# Nanobody replacements against an Rrf2 family regulator

The binder covers a largely helical surface, with adjoining loops, on an Rrf2 family transcriptional regulator from Ignavibacteriota. Aromatic and aliphatic side chains lie here among acidic and basic ones. All structures and binding effects described are computed, not measured.

Target sequence: MYMLYSKSSEYVVRALVYLAMKDNADFIMVKEISEHTEIPQPFLSKIFQDISRAKWITSKKGKNGGVKLAVNPAKLKLLDVISYFDGMQDYSRCMFGHKECGVSSKCALHNKCSDLKNEIYDFLNSTTIADFTSIWKKENKVSLKELKIF

Starting nanobody (VHH): QVQLQESGGGLVQAGSSLRLACAATGSVSSIQVAGWYRQAPGKQRGMVAIIFPSLSANYADSVKGRFTISRDNAKNTVYLQMNSLKPEDTATYYCHAIIYQFVGGRLVRFEYWGQGTQVTVSS

Structure prediction before any mutation:
């Protein structure tokens, strides 16, 4: 069960983190990204079409083709990535089954739920793709294939 | 149902400024991602600017430094400030939005386009 976002958003974040780790010097082939991220290549190709429409990558066809980041990963926030692919579905709903969470005077836990949702929003809006690369290098000396924990 | 309504287009001289607005009306929960696209006669519709929930924005190279996209979430409205207009900016400008709406108690992602507003820049 995913708590905050879909499988697609997980894969998108994983692919973007991989590109950020590679220093963006050259275009990287989709096959290489698929192998190191363990994302199936057909699915990864679909993801990159959407990412390209958001202008987060550029692509090049041909012998030395592939993809690379078109934005500074230190400015690419999780909020924007998740919103683009999933929206904020779980944050707009009441944690206890009401249809909407907002200014409902009937919810006994409204203030506590609102505070938690604000903390989650602030986390997503303050965490960037570059933060994952820094944390990964510092905290976990594991291969990029093990980034599944995203 | 949601509708996107563009406004602010018109005929102006080169070097002038215009501000486009795109208002979302109807059963709107939130705009997540919005953008402006344009299409000149005989050409494909192309991206002009995209704005994300963080207020980060991406621009086409041809408009960087002259155009600014912004949003007012309280009004569900997206703006495009167009400065230093050139004849090459002449096009129909379309608003695009990714909007989430409740359907059967679930938020569902929809994409909407406006009907377009004409911007004509004369020499």
């Amino acid at each position: 069960m995913y708590m905050l976002y879909s499988k697609s958003s997980e894969y998108v974040v994983r692919a973007l983190v991989y590109l950020a780790m590679k220093d963006n010097a050259d275009f990287i082939m989709v096959k290489e990204i698929s192998e190191h991220t363990e994302i199936p290549q057909p699915f990864l190709s679909k993801i990159f079409q959407d990412i390209s429409r958001a202008k987060w990558i550029t692509s090049k066809k041909g012998k030395n083709g592939g993809v690379k980041l078109a934005v500074n990963p230190a400015k690419l926030k999780l909020l924007d990535v998740i919103s683009y692919f999933d929206g904020m579905q779980d944050y707009s709903r009441c944690m206890f089954g009401h249809k909407e969470c907002g200014v409902s005077s009937k919810c006994a836990l409204h203030n506590k739920c609102s505070d938690l949702k604000n903390e989650i929003y602030d986390f997503l809006n303050s965490t960037t793709i570059a933060d994952f690369t820094s944390i990964w290098k510092k905290e976990n000396k594991v291969s990029l294939k093990e980034l599944k924990i995203f | 149902q949601v509708q996107l309504q563009e406004s602010g287009g018109g005929l102006v001289q080169a070097g002038s400024s215009l501000r486009l607005a795109c208002a979302a009306t109807g059963s709107v929960s939130s705009i997540q991602v919005a953008g402006w696209y344009r299409q000149a006669p005989g050409k494909q519709r192309g991206m002009v600017a995209i704005i994300f929930p963080s207020l980060s924005a991406n621009y086409a190279d041809s408009v960087k430094g002259r155009f600014t996209i912004s949003r007012d979430n309280a009004k569900n409205t997206v703006y495009l400030q167009m400065n230093s207009l050139k004849p090459e900016d002449t096009a129909t400008y379309y608003c695009h939005a990714i909007i989430y709406q409740f359907v059967g108690g679930r938020l569902v992602r929809f994409e909407y386009w406006g009907q377009g507003t004409q911007v004509t820049v004369s020499s």

Numbering runs sequentially along each chain, without an antibody scheme. Each candidate is made from the best design so far, called the parent, and compared with it.

## F52K

Binder Phe52, in CDR2, rests against target Ala54, Trp56 and Asp80. Lysine here is computed to be strongly unfavorable. No reliable pose emerges, suggesting that a possible charge pair with target Asp80 cannot make up for the ring's packing.

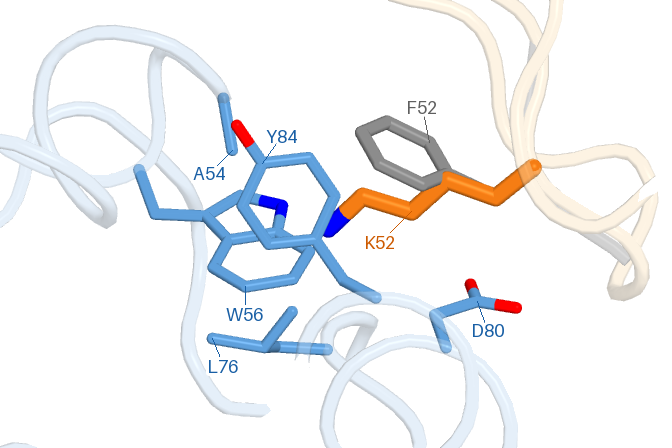
F52K overlaid on the parent's pose near target Ala54, Trp56 and Asp80, with the old side chain gray, the new one orange and target residues blue. Throughout, dashed lines are the polar contacts of just the one model drawn; the text counts only contacts that most of the models share.

## I50R/F52S

Binder Ile50 and Phe52 both touch target Ala54, with the ring also reaching Trp56 and Asp80. The candidate is inferior by the score. Its placement is uncertain; lost hydrophobic contact in CDR2 is a plausible cause, though either replacement could be responsible.

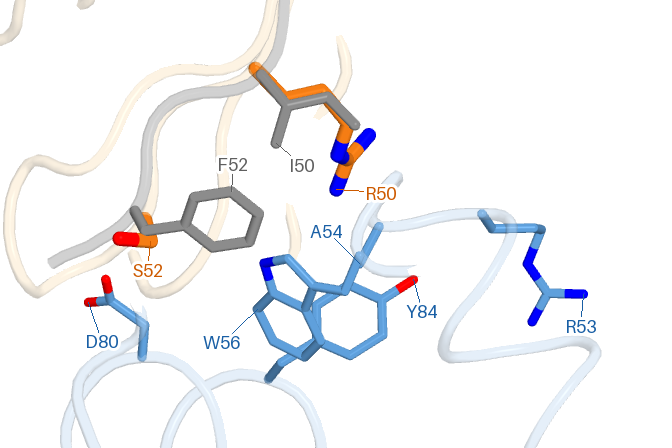
I50R/F52S overlaid on the parent's pose near target Arg53, Ala54 and Trp56.

## P53N/F102R

Binder Pro53 lies against target Leu79, Asp80 and Ser83, while Phe102 in CDR3 meets target Glu100. By the score, the pair is far inferior. The binder finds no dependable pose. A polar amide may suit target Leu79 poorly, but its effect cannot be separated from the arginine's.

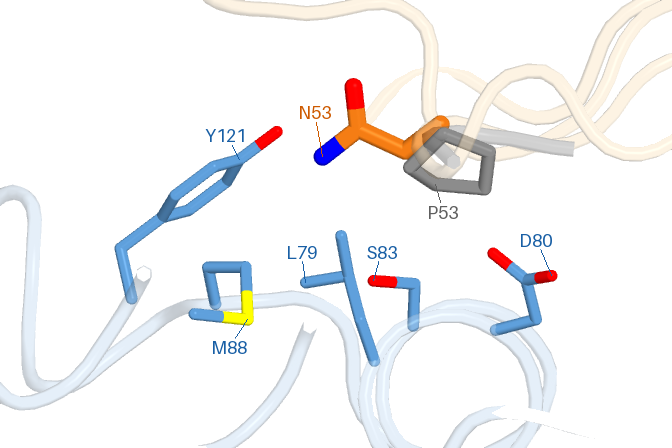
P53N overlaid on the parent's pose near target Leu79, Asp80 and Ser83.

## F52P

Proline replaces the binder ring that contacts target Ala54, Trp56 and Asp80. The computed effect is highly unfavorable, and the docking is unresolved. Proline probably fills too little of the space and may also distort the CDR2 backbone.

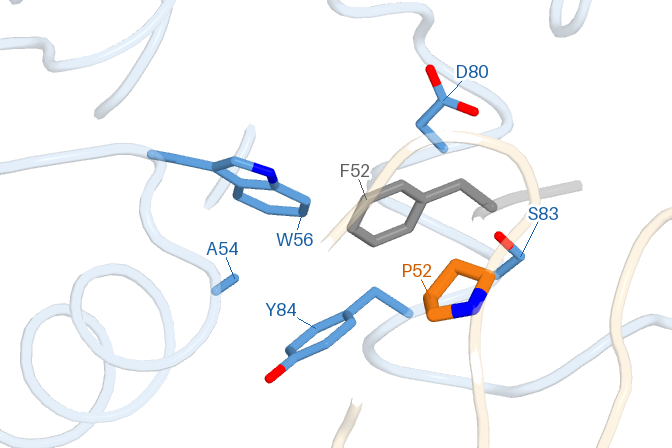
F52P beside target Ala54, Trp56 and Asp80.

## F52L/G105L

Leucines replace binder Phe52, next to target Trp56, and Gly105, a CDR3 residue with no lasting target contact. This candidate is far inferior by the score and lacks a trustworthy pose. Hydrophobicity alone may be insufficient at position 52, or CDR3 may need glycine's flexibility.

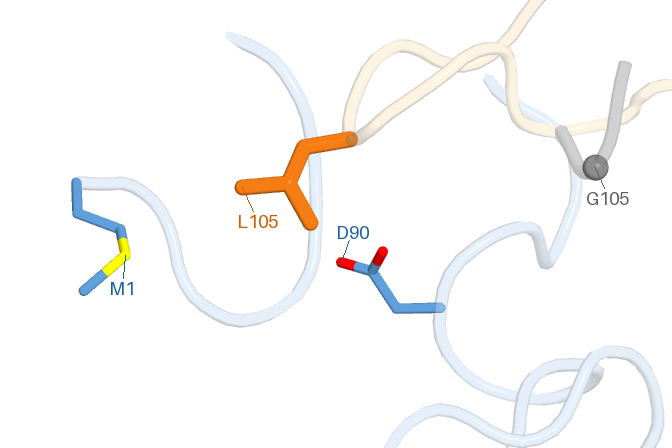
G105L overlaid on the parent's pose near target Met1 and Asp90.

## P53I/V108I

Binder Pro53 contacts target Leu79, Asp80 and Ser83; Val108 in CDR3 has no consistent partner. The pair is computed to be favorable, and both replacements pass into the new parent.

Binder Ile53 sits against target Leu79 and Met88, while binder Ile108 remains unengaged. Nearby, binder Tyr100 trades contact with target Gln89 for Phe85. A branched hydrocarbon joining two nonpolar side chains is a likely explanation, although neither replacement is tested alone.

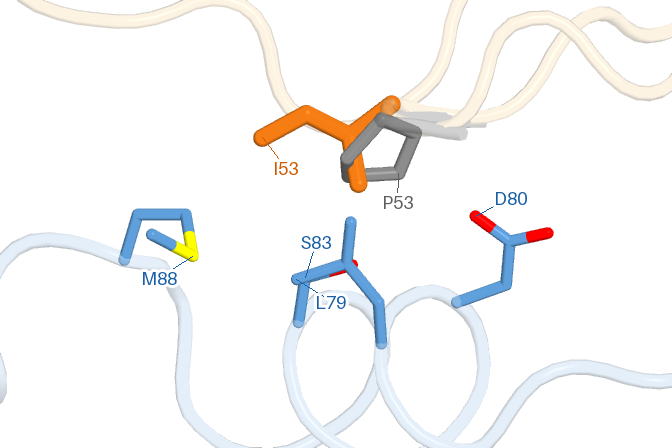
P53I beside target Leu79, Ser83 and Met88.

## R109I

In this parent, binder Arg109 in CDR3 lies close to the like charge of target Arg53. Isoleucine is computed to be very unfavorable, leaving no convincing pose. That contact does not explain the result, since removing repulsion should help. Arginine's hydrogen bonding may matter more: in the starting design it reaches the backbone of target Tyr84.

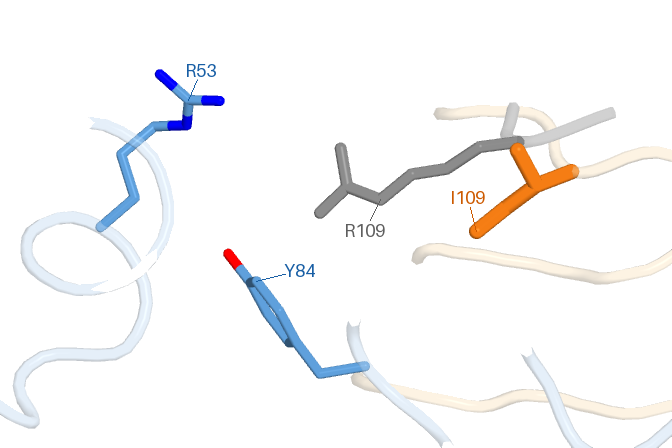
R109I overlaid on the parent's pose near target Arg53 and Tyr84.

## I50D

Binder Ile50 makes a nonpolar contact with target Ala54. With aspartate, the design is greatly inferior by the score and cannot be placed reliably. Although target Arg53 and Lys55 are nearby, partly burying a carboxylate probably costs more than their charges repay.

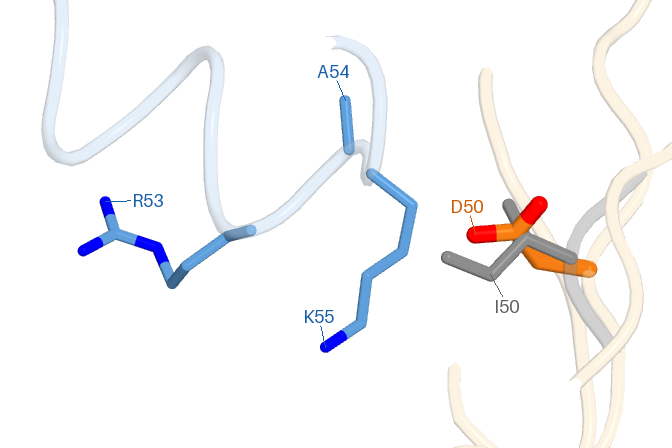
I50D overlaid on the parent's pose near target Arg53, Ala54 and Lys55.

## F102Y

Binder Phe102 has no persistent target contact in the current parent. Tyrosine is superior by the score and is carried forward. It lies against target Gln89 and Arg93 and hydrogen-bonds to Asp90. The added hydroxyl appears to give the ring a foothold on this polar loop.

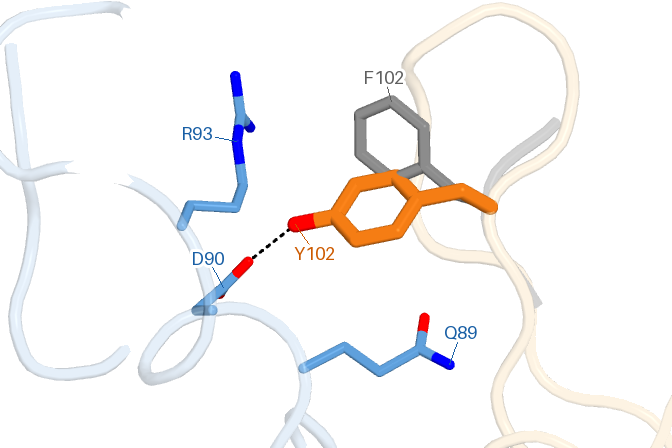
F102Y beside target Gln89, Asp90 and Arg93.

## F52M

Binder Phe52 still contacts target Ala54, Trp56 and Asp80. Methionine is about level by the score, and the parent keeps phenylalanine.

The pose shifts, with binder Met52 meeting target Trp56, Leu76 and Asp80. Binder Gln32, Val33 and Tyr37 gain contacts with target Ser83, Trp56 and Lys55, respectively, while CDR1 loses links to target Gly87, Met88 and Gln89. A flexible, uncharged chain seems able to substitute for the ring through a rearrangement whose gains and losses cancel.

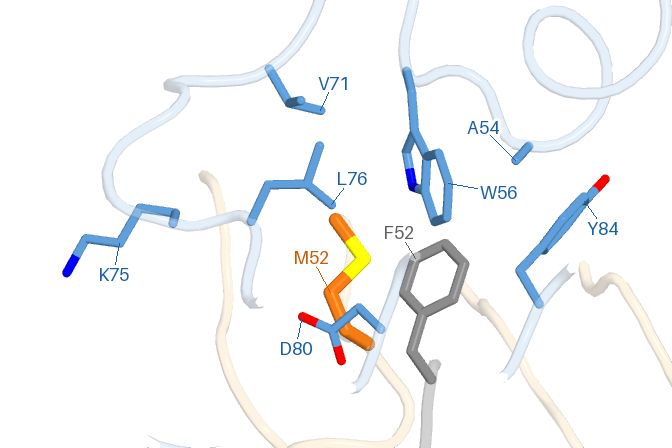
F52M beside target Trp56, Leu76 and Asp80.

## S29E/Y100T

Binder Ser29 in CDR1 hydrogen-bonds to target Gln89. Binder Tyr100 lies along target Tyr84 through Gly87, bonding to the backbone of Tyr84 and Phe85 and, through its own backbone, to Gln89. Together the replacements are computed to be strongly unfavorable.

Binder Glu29 forms a salt bridge with target Arg93, but binder Thr100 holds no stable contact and Tyr102 loses its bond to target Asp90. Threonine is probably too short to span this stretch, a loss the new charge pair seemingly cannot offset.

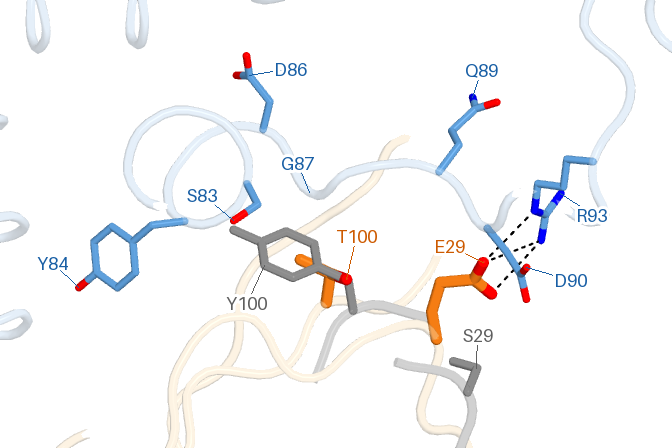
S29E/Y100T beside target Tyr84, Gly87, Gln89 and Arg93.

## Q32A

Binder Gln32 in CDR1 touches target Gly87 and hydrogen-bonds to the backbone of Met88. Alanine is computed to be favorable and joins the parent.

It only grazes target Ser83 and Tyr84. Binder Tyr100 gains a bond to the backbone of target Asp86, while hydrogen bonds disappear from binder Ser29 and Tyr100 to target Gln89, and from binder Asn58 to target Ala54. The contacts offer no clear explanation, though a smaller neighbor may let Tyr100 settle better.

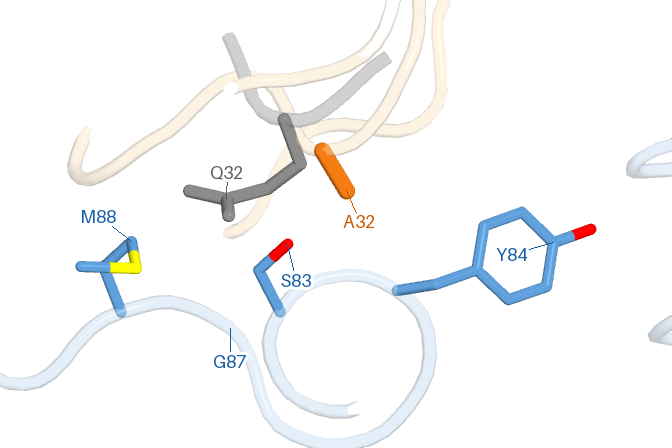
Q32A beside target Ser83, Tyr84, Gly87 and Met88.

## Y100L/R109W

Binder Tyr100 now bonds to the backbone of target Tyr84, Phe85 and Asp86. Binder Arg109 leans on target Tyr84 and bonds to both its side chain and backbone. Replacing the two gives a far inferior candidate by the score, with no credible pose. Leucine's side chain cannot hydrogen-bond and tryptophan lacks arginine's flexible reach, so this polar network probably fails.

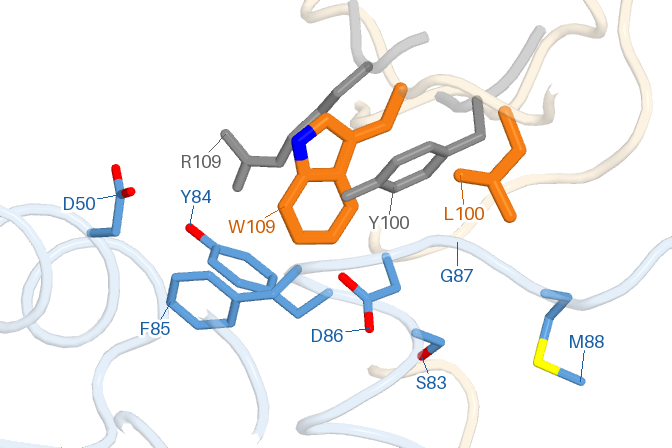
Y100L/R109W overlaid on the parent's pose near target Tyr84, Phe85 and Asp86.

## S54A

Binder Ser54 hydrogen-bonds to target Asp80 through both its hydroxyl and its backbone. The replacement is computed to be unfavorable.

Alanine keeps the backbone bond and touches target Lys77 and Leu79. Binder Ser56 and the Ile53 backbone gain bonds to target Asp80, and binder Phe52 reaches target Tyr84. These additions apparently do not equal a well-placed hydroxyl on the carboxylate.

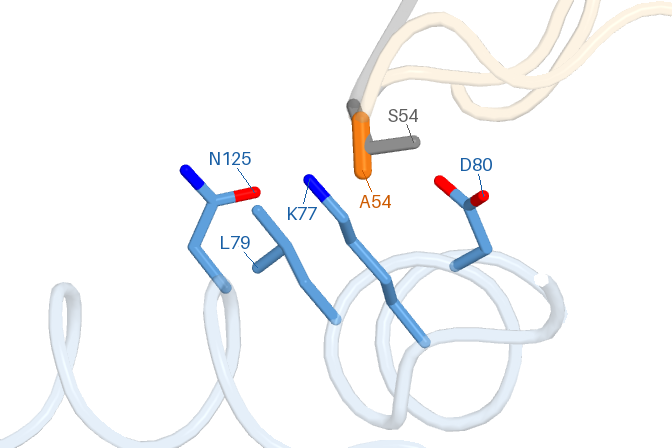
S54A beside target Lys77, Leu79 and Asp80.

## F52I

Isoleucine takes the place of binder Phe52 against target Ala54, Trp56 and Asp80. The result is far inferior by the score, and its pose is undetermined. Since methionine is tolerated, shape is the likely problem: a short, branched chain may neither cover the ring's footprint nor adapt to it.

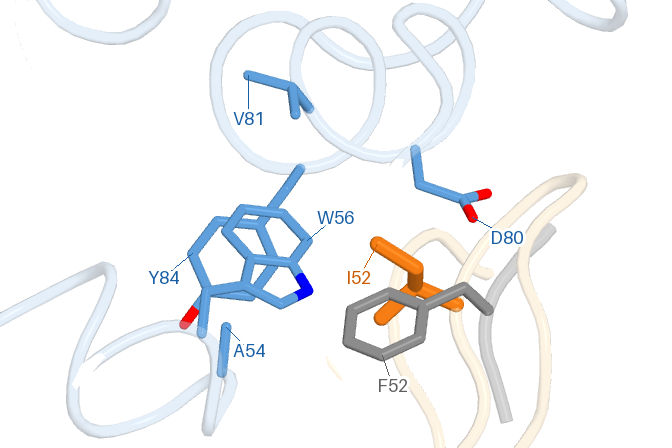
F52I overlaid on the parent's pose near target Ala54, Trp56 and Asp80.

## E111Y

Binder Glu111 in CDR3 forms a salt bridge with target Arg53. By the score, tyrosine is inferior. It makes only glancing contact with target Asp50 and Arg53, which probably returns little for the lost charge pair.

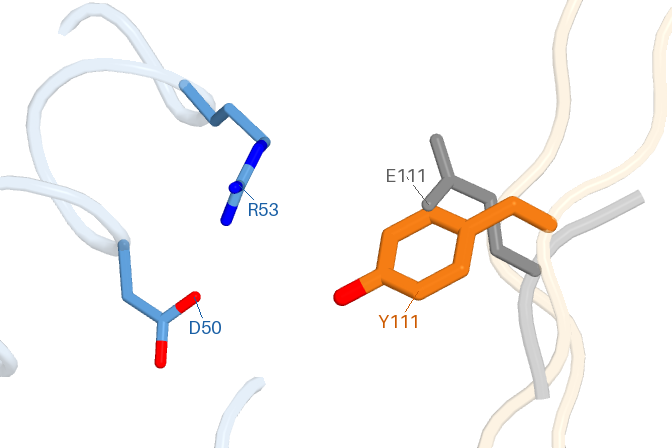
E111Y beside target Asp50 and Arg53.

## I98V/R109M

Binder Ile98 brushes target Tyr84, which binder Arg109 holds by packing and hydrogen bonds. This combination is computed to be very unfavorable and yields no reliable complex. Methionine's inability to donate those bonds would fit the other replacements at 109, though shortening Ile98 may contribute.

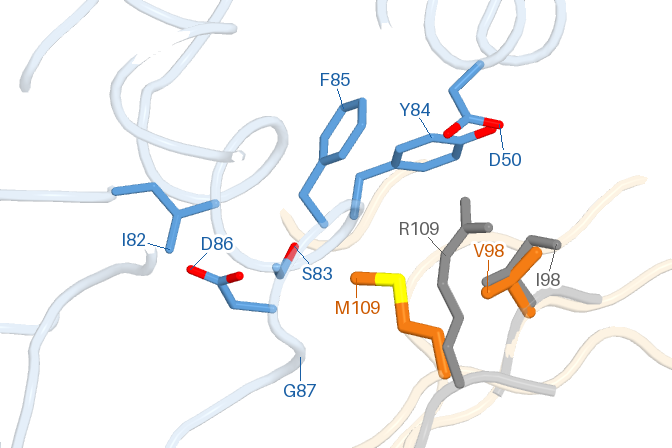
I98V/R109M overlaid on the parent's pose near target Ser83, Tyr84 and Phe85.

## S29N

Binder Ser29 now makes only faint contact with target Met88. Asparagine is computed to be roughly neutral, so the parent stays. The amide bonds to the backbone of target Met88, perhaps merely replacing a similar bond to water.

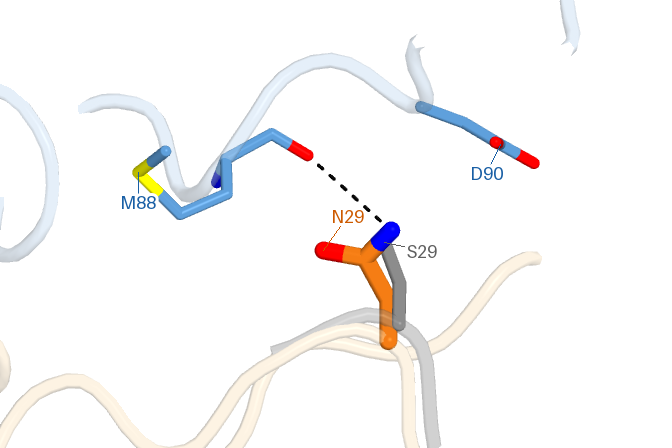
S29N beside target Met88 and Asp90.

## The resulting design and the target's preferences

The best design carries Q32A/P53I/F102Y/V108I. It is far superior to the start by the score, and its interface is predicted with confidence.

Final sequence: QVQLQESGGGLVQAGSSLRLACAATGSVSSIAVAGWYRQAPGKQRGMVAIIFISLSANYADSVKGRFTISRDNAKNTVYLQMNSLKPEDTATYYCHAIIYQYVGGRLIRFEYWGQGTQVTVSS

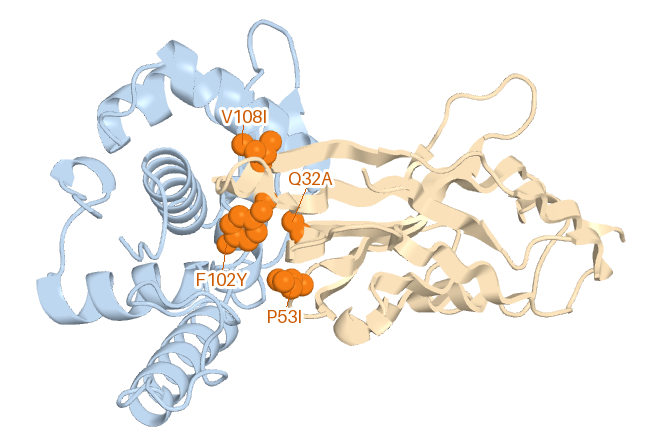
The whole final complex, with the target pale blue, the binder pale orange and side chains that differ from the start as orange spheres.

In CDR2, the predictions favor nonpolar residues followed by a hydroxyl: Ile50 near target Ala54 and Lys55, Phe52 against target Trp56, Ile53 against target Leu79 and Met88, and Ser54 bonded to target Asp80. Methionine is the only tolerated alternative tried at 52, and Ile53 is assessed only alongside Ile108.

In CDR3, they favor Tyr100 and Arg109 as hydrogen-bond donors to the backbone around target Tyr84, Tyr102 beside target Asp90, and an acidic residue at 111 opposite target Arg53. In CDR1, a small residue is preferred at 32, while 29 accepts serine or asparagine.

The predictions argue against charge at binder position 50, against lysine, proline or branched aliphatic chains at 52, and against giving up the polar contacts of 54, 100, 109 and 111.